Substitutions in an antibody Fv modelled against an Aquificota J domain-containing protein

Target, a J domain-containing protein from an Aquificota bacterium (possibly a single domain of it): MKYSEFIEAVELLGVPPGTSLEGVKEVYRRRVKEGNYRDLAELNRAYRLVVEFCSHYPFGFSKEEFYKAFPEEAVRDGFYNHPLWEGG

Starting Fv: VH: QVQLVQSGAEVKKPGASVKVSCKASGYTFLDFPLHWVRQAPGQGLEYMGWIFPDDGDTNYAQKFQGRVTMTRDTSISTVYMEVRRLRSDDTAVYYCATFDDYGMVWGQGTLVTVSS VL: DIVMTQSPSSLSASVGDRVTITCRASQNIGNSLHWYQHEPGKAPKLLIYAADKLAGGVTSRFSGSGSGTDFTLTISTLQPEDFATYYCLQVHSSPLTFGGGTKVDIK

Predicted complex (target, then binder):
């Protein structure tokens, strides 16, 4: 997969930055159900490329990544006045 | 590798129901819809609809709406397709398939014969 | 639904013949068309995907052409193993729809 193919797939599928893998799947299902596509084969290919990217993504399992996934936990932990996003 | 293995042939009477299973192996089962297609004797291939295995959501081609129900059991990576109120023109080989970049990966087919 | 009109419905040919099969879509489907070879009782075998791309392991005697609404499958030199039924499948929009099929018989 080339980056140009990947970014076209993201744009075609219509998933904004910050979309989780579950969000990607939800967007795809909704578009298929509603017939919201010019070409189903294009949509299927775009979805497959984005899911492939997500499947190869190496997680750091850092505190910052955890709070990005669960931002309510960052809000709760912020009661101790410790900004967790300083390094990022 | 995606592999789809279907249940065996069935003989039914008009008015009965049939439930065909399709067991998938491979990671892509949960991420993509599984499709059902049939072929009646002497006829062409006919698309029936799809199911998303992860949430069980379905879409049926208009001809089959109201008579076909697709379900799944994610614990054994299996999808089921049920046809109710069988008629003689439901006699066909039924295939499950999953879609990839190059077309469909197909199950081996299940012959359902409807006769009095 | 997109209607796929496939012709001819059947043909008789000899080994060595050039065979041409057509599909016409009821609306523009771009290149979102596959060709399948099918023997009853077996799973369909993909020959051509995306209108003109040869599937892996398929002999180069098969070729596809067309885009939009008019599509052609060609077998350049018919062989004994090519006597089967051929289907086009549109994968542009749901529901997916097949052409009516073309049975190729021994003359």
């Amino acid at each position: 997969m080339k980056y140009s193919e990947f970014i076209e797939a993201v744009e075609l599928l219509g998933v904004p930055p910050g979309t989780s893998l579950e969000g990607v799947k939800e967007v795809y299902r909704r578009r298929v159900k509603e017939g919201n596509y010019r070409d189903l084969a294009e949509l299927n290919r775009a979805y497959r490329l984005v899911v492939e990217f997500c499947s190869h993504y190496p997680f750091g399992f850092s505190k910052e990544e955890f709070y990005k996934a669960f931002p309510e936990e960052a809000v709760r932990d912020g009661f101790y006045n410790h900004p967790l996003w300083e390094g990022g | 590798q995606v592999q789809l293995v279907q249940s065996g042939a069935e003989v039914k009477k008009p008015g009965a129901s049939v439930k065909v299973s399709c067991k998938a192996s491979g990671y892509t089962f949960l991420d993509f819809p599984l499709h059902w297609v049939r072929q009646a004797p002497g006829q062409g291939l006919e698309y029936m609809g799809w199911i998303f295995p992860d949430d069980g959501d379905t879409n049926y081609a208009q001809k089959f709406q109201g008579r076909v129900t697709m379900t799944r059991d994610t614990s054994i990576s299996t999808v089921y397709m049920e046809v109710r109120r069988l008629r003689s023109d439901d006699t066909a080989v039924y295939y499950c398939a999953t879609f990839d970049d190059y077309g469909m990966v197909w199950g081996q087919g299940t012959l359902v014969t409807v006769s009095s | 639904d997109i209607v796929m009109t496939q012709s001819p419905s059947s043909l008789s040919a000899s080994v060595g013949d050039r065979v041409t099969i057509t599909c016409r879509a009821s609306q523009n489907i771009g290149n979102s068309l596959h060709w399948y070879q099918h023997e009853p009782g077996k799973a369909p075998k993909l020959l051509i995907y995306a209108a003109d791309k040869l599937a892996g392991g398929v002999t180069s005697r098969f070729s596809g052409s067309g885009s939009g609404t008019d599509f052609t499958l060609t077998i350049s030199t018919l062989q004994p193993e090519d006597f089967a039924t051929y289907y086009c499948l549109q994968v542009h929009s749901s529901p997916l729809t097949f052409g009516g099929g073309t049975k190729v018989d021994i003359k």

The site comprised helical target residues Y28, R29, V32, K33, L40, A41, N44, R45, Y47, R48 and neighbors, plus the G35–D39 loop. The heavy chain (HC) mainly faced the helices, and the light chain (LC) the loop and the residues just after it. Numbering is sequential along each chain. All structures and binding outcomes here were computed, not measured.

Trial 1. LC H92Y replaced a CDR-L3 histidine that lay against target D39 and hydrogen-bonded to the backbone of R38 and L40. Our calculations indicated that it strongly favored complex formation, and it was carried forward. The tyrosine packed against and hydrogen-bonded to target R38, while LC S32, V91 and L96 gained contacts with target D39 or L40. Its larger ring probably suited the long arginine side chain.

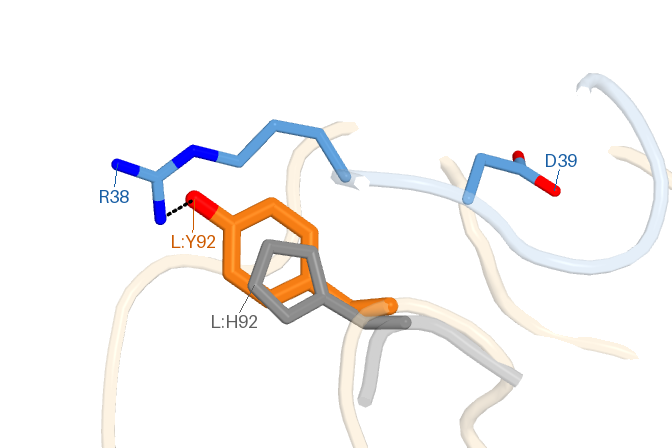
LC H92Y near target R38 and D39, with the old binder overlaid on the new pose (old side chain gray, new orange, target blue). Here and below, any dashes link polar atoms that lie close in one sampled model; the discussion ignores those that don't recur across predictions.

Trial 2. LC S32F replaced a CDR-L1 serine that hydrogen-bonded to target D39 and the R38 backbone. Its predicted effect on binding was strongly unfavorable. No reliable complex emerged. Phenylalanine lacks the hydroxyl and was probably too bulky here.

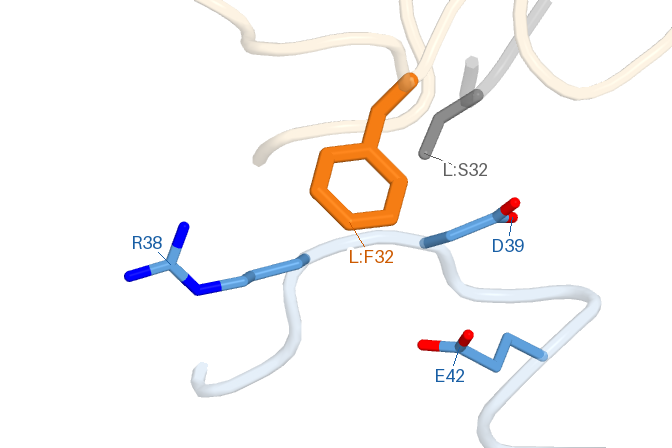
LC S32F with target R38, D39 and E42.

Trial 3. HC D100Q/LC L96Y changed an aspartate that grazed target R48 and a leucine resting on target L40. Affinity was estimated to be far lower than that of the best design so far. The binder could not be placed with confidence. Crowding at L40 or lost charge near R48 may have contributed.

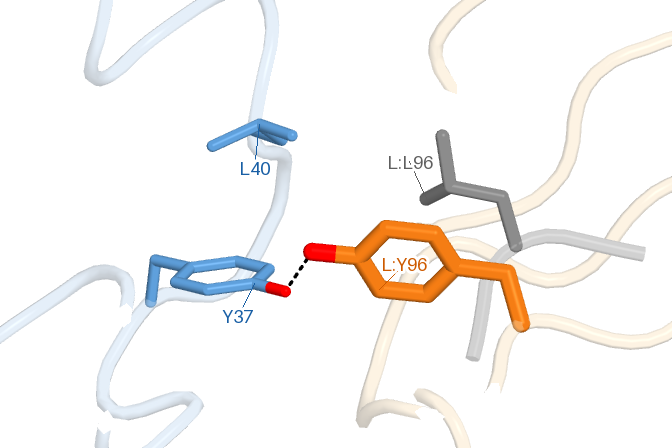
LC L96Y with target Y37 and L40.

Trial 4. HC P33L replaced a CDR-H1 proline lying against target Y28. The calculations indicated that it strongly disfavored complex formation. Without a dependable model, contacts could not explain why leucine fared poorly among these neighbors.

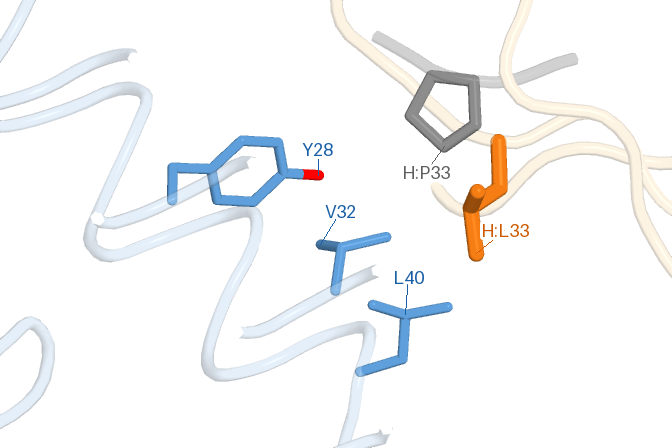
HC P33L with target Y28, V32 and L40.

Trial 5. LC S32T altered the serine bonded to target D39 and the R38 backbone. The predicted effect on binding was unfavorable. Threonine still touched D39 but made neither hydrogen bond, suggesting that even an added methyl displaced the hydroxyl.

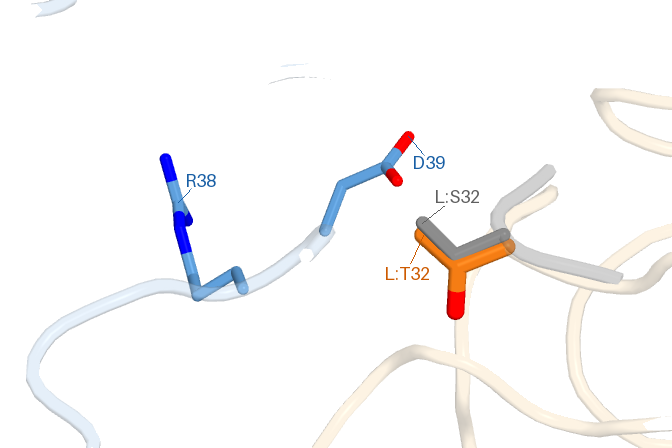
LC S32T with target R38 and D39.

Trial 6. LC S93H enlarged a CDR-L3 residue in marginal contact with target Y37. Estimated affinity fell far below that of the best design so far. The histidine did pack against Y37, so the contacts left the decline unexplained.

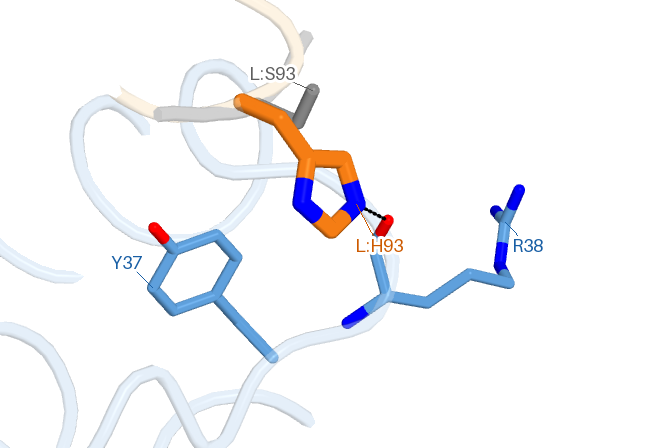
LC S93H near target Y37 and R38, with the old binder overlaid on the new pose.

Trial 7. HC F52L/D101N changed a CDR-H2 phenylalanine spanning target Y28, R29, V32 and K33, and a CDR-H3 aspartate salt-bridged to target R48. The calculations indicated that the pair favored complex formation, and both were kept. HC L52 touched only target K33, while HC N101 hydrogen-bonded to target R48 and lay against R45. HC D31 lost its salt bridge to target K25 and gained a hydrogen bond to Y47, and HC P33 reached target V32. The interface may have settled into a closer fit, though neither substitution was tested alone.

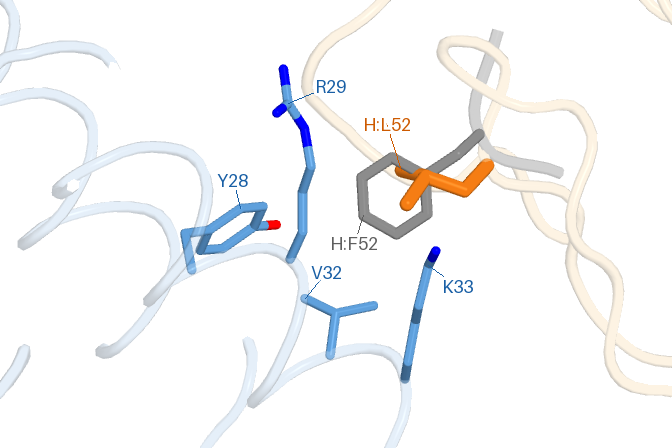
HC F52L with target Y28, R29, V32 and K33.

Trial 8. HC F32Y/F99P and LC V91I/Y92F came together. HC F32 had contacted target Y28, N44, Y47 and R48, and HC F99 had covered target L40 and A41, its backbone bonding to R48. The LC pair had made backbone bonds to target L40 and R38. The predicted effect on binding was strongly unfavorable, and no credible pose was found. Proline may have distorted CDR-H3, but the cause was not isolated.

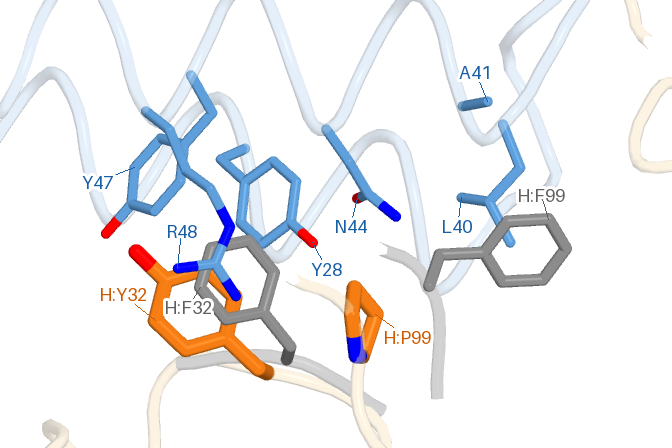
HC F32Y/F99P with target Y28, L40, A41, N44, Y47 and R48.

Trial 9. HC D31L/LC N31T replaced an aspartate hydrogen-bonded to target Y47 and an asparagine that brushed target D39. Affinity was estimated to be far lower than that of the best design so far. The modelled complex was too uncertain to implicate either substitution.

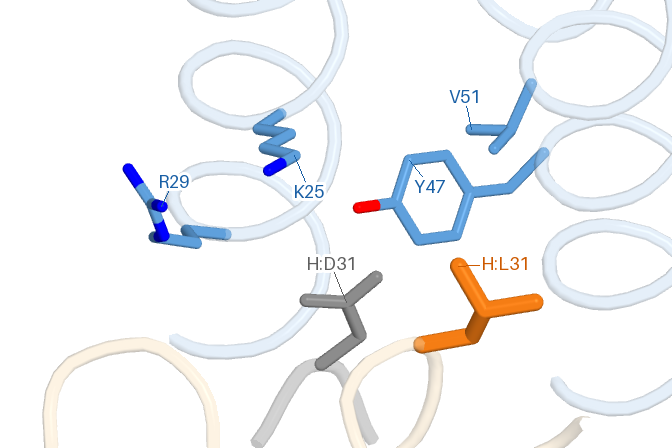
HC D31L with target K25, R29, Y47 and V51.

Trial 10. HC F32D/L52V/D55F and LC N31G altered, respectively, the ring against target Y28, N44, Y47 and R48, a leucine on target K33, a salt bridge to that lysine, and a slight contact with target D39. The calculations indicated that the set strongly disfavored complex formation. No trustworthy pose resulted. Placing a charge between the target tyrosines and removing the salt bridge were both plausible costs.

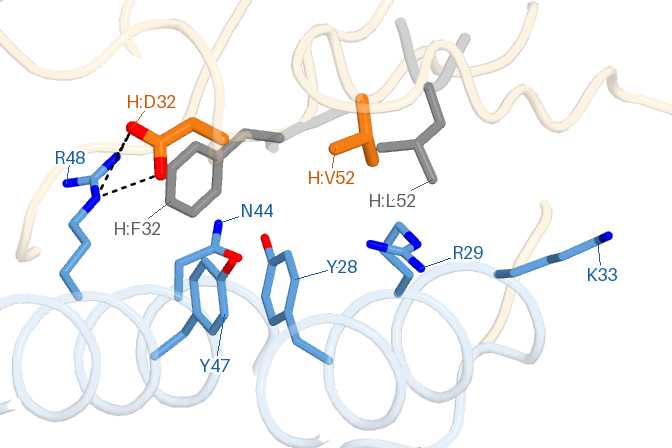
HC F32D/L52V with target Y28, R29, K33, N44, Y47 and R48.

Trial 11. HC L52F/D54E/D100E and LC S93R changed residues that, in order, rested on target K33, salt-bridged to R29, bonded through the backbone to R48, and skimmed G35 and Y37. The predicted effect on binding was strongly unfavorable. The pose was unresolved, although a new arginine might have been poorly tolerated beside this basic site.

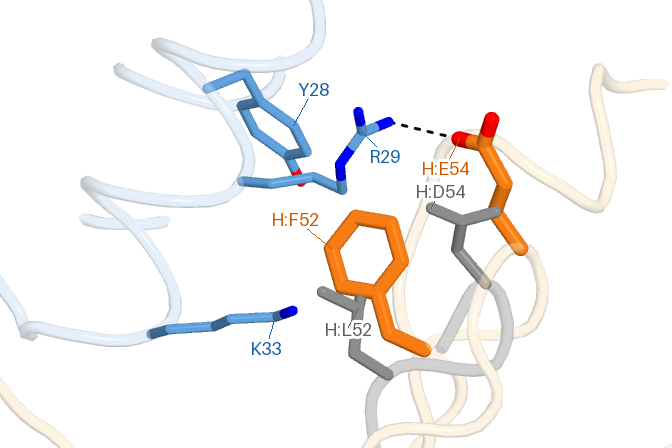
HC L52F/D54E with target Y28, R29 and K33.

Trial 12. HC L52V/F99D and LC Y92L/S93N replaced side chains lying on target K33, on L40 and A41, on R38, and loosely beside G35 and Y37. Estimated affinity was far below that of the best design so far, with no reliable placement of the binder. Two aromatic contacts were removed, and an aspartate probably suited the nonpolar L40/A41 patch poorly.

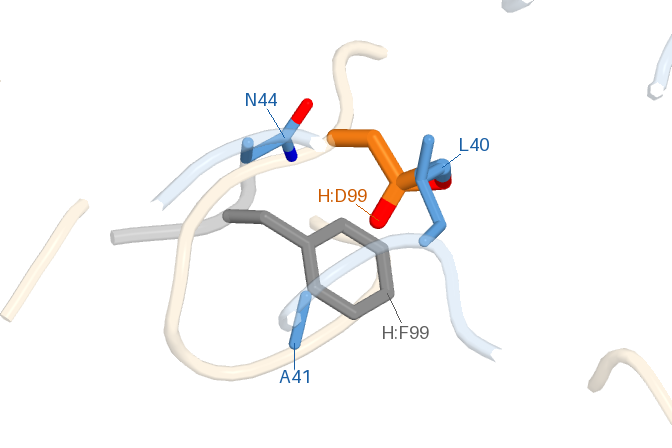
HC F99D with target L40, A41 and N44.

Trial 13. HC D100Q/LC V91Q changed residues whose backbones bonded to target R48 and L40, respectively; the valine also touched target D39. The calculations indicated that the pair strongly disfavored complex formation. LC Q91 kept its backbone bond but lost the D39 packing, and HC Q100 only grazed R48. HC F32, P33 and N101 lost contacts, while HC F99 and Y102 gained others. The longer side chains may have shifted the interface.

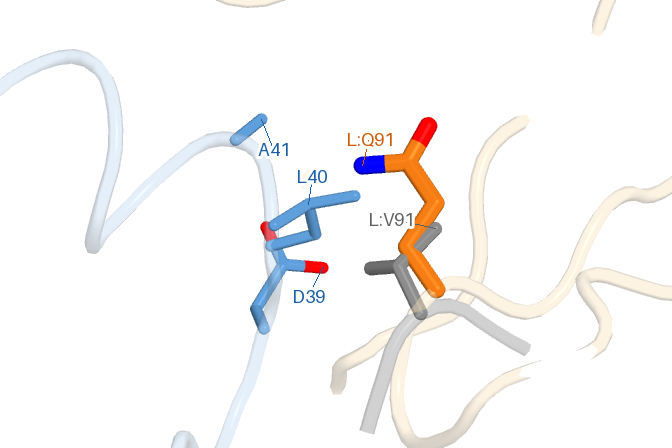
LC V91Q with target D39, L40 and A41.

Trial 14. HC L52I/LC Y92R replaced the leucine on target K33 and the tyrosine on target R38. The predicted effect on binding was strongly unfavorable. Both packing contacts persisted, and the arginine bonded to the target Y37 backbone, but LC S32 and V91 lost hydrogen bonds to target D39 and L40. Setting one arginine against another may have disturbed the LC's hold on the loop.

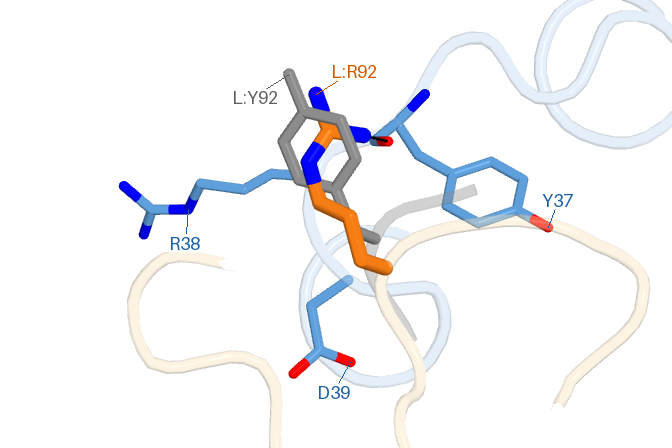
LC Y92R with target Y37, R38 and D39.

Trial 15. HC D31L/F32L/P33L/D100E changed three CDR-H1 residues, which had contacted target Y28, V32, N44, Y47 and R48, and the aspartate whose backbone bonded to R48. Affinity was estimated to be higher than that of the best design so far, and all four were kept. HC L31 packed against target Y47, R48 and V51; HC L32 against target Y28, N44 and Y47; and HC L33 against target V32 and L40, with a backbone bond to Y28. HC Y102 gained a hydrogen bond to target R45, while HC F99 and E100 no longer bonded to R48. The leucines plausibly formed one continuous nonpolar surface. P33L had fared poorly alone, and D31L and D100E in other combinations, suggesting that their effects depended on context.

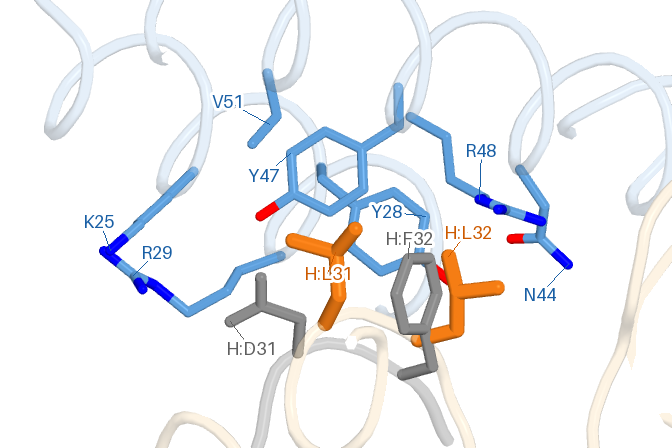
HC D31L/F32L with target K25, Y28, R29, N44, Y47, R48 and V51.

The best design overall carried HC D31L/F32L/P33L/F52L/D100E/D101N and LC H92Y. Its interface was modelled with confidence, and its predicted binding was far better than that of the starting Fv.

Final Fv: VH: QVQLVQSGAEVKKPGASVKVSCKASGYTFLLLLLHWVRQAPGQGLEYMGWILPDDGDTNYAQKFQGRVTMTRDTSISTVYMEVRRLRSDDTAVYYCATFENYGMVWGQGTLVTVSS VL: DIVMTQSPSSLSASVGDRVTITCRASQNIGNSLHWYQHEPGKAPKLLIYAADKLAGGVTSRFSGSGSGTDFTLTISTLQPEDFATYYCLQVYSSPLTFGGGTKVDIK

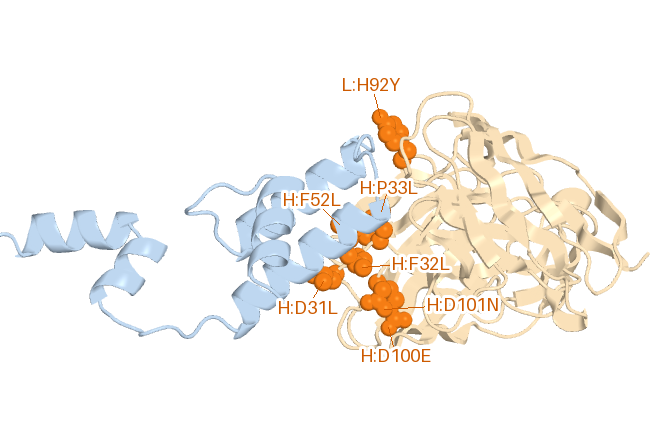
The final complex, with the target pale blue, the binder pale orange, and side chains differing from the start as orange spheres.

For this target, the predictions favored nonpolar coverage of the helices: leucines at HC 31–33, introduced together, over target Y28, V32, L40, Y47 and V51, with HC W50 on target V32 and K33 and HC F99 on target L40 and A41. In the final model, HC L52 rested on target Y28 and R29, HC D54 and D55 salt-bridged to target R29, and HC Y102 bonded to target R45. Around the loop, the predictions favored tyrosine at LC 92 against target R38, serine at LC 32 for target D39, and a backbone bond from LC V91 to target L40, with LC S94 and L96 against target Y37. They disfavored larger residues at LC 32 and histidine at LC 93. Aspartate at HC 32 or 99 and arginine at LC 92 or 93 also appeared worth avoiding, though these were tested only in combinations.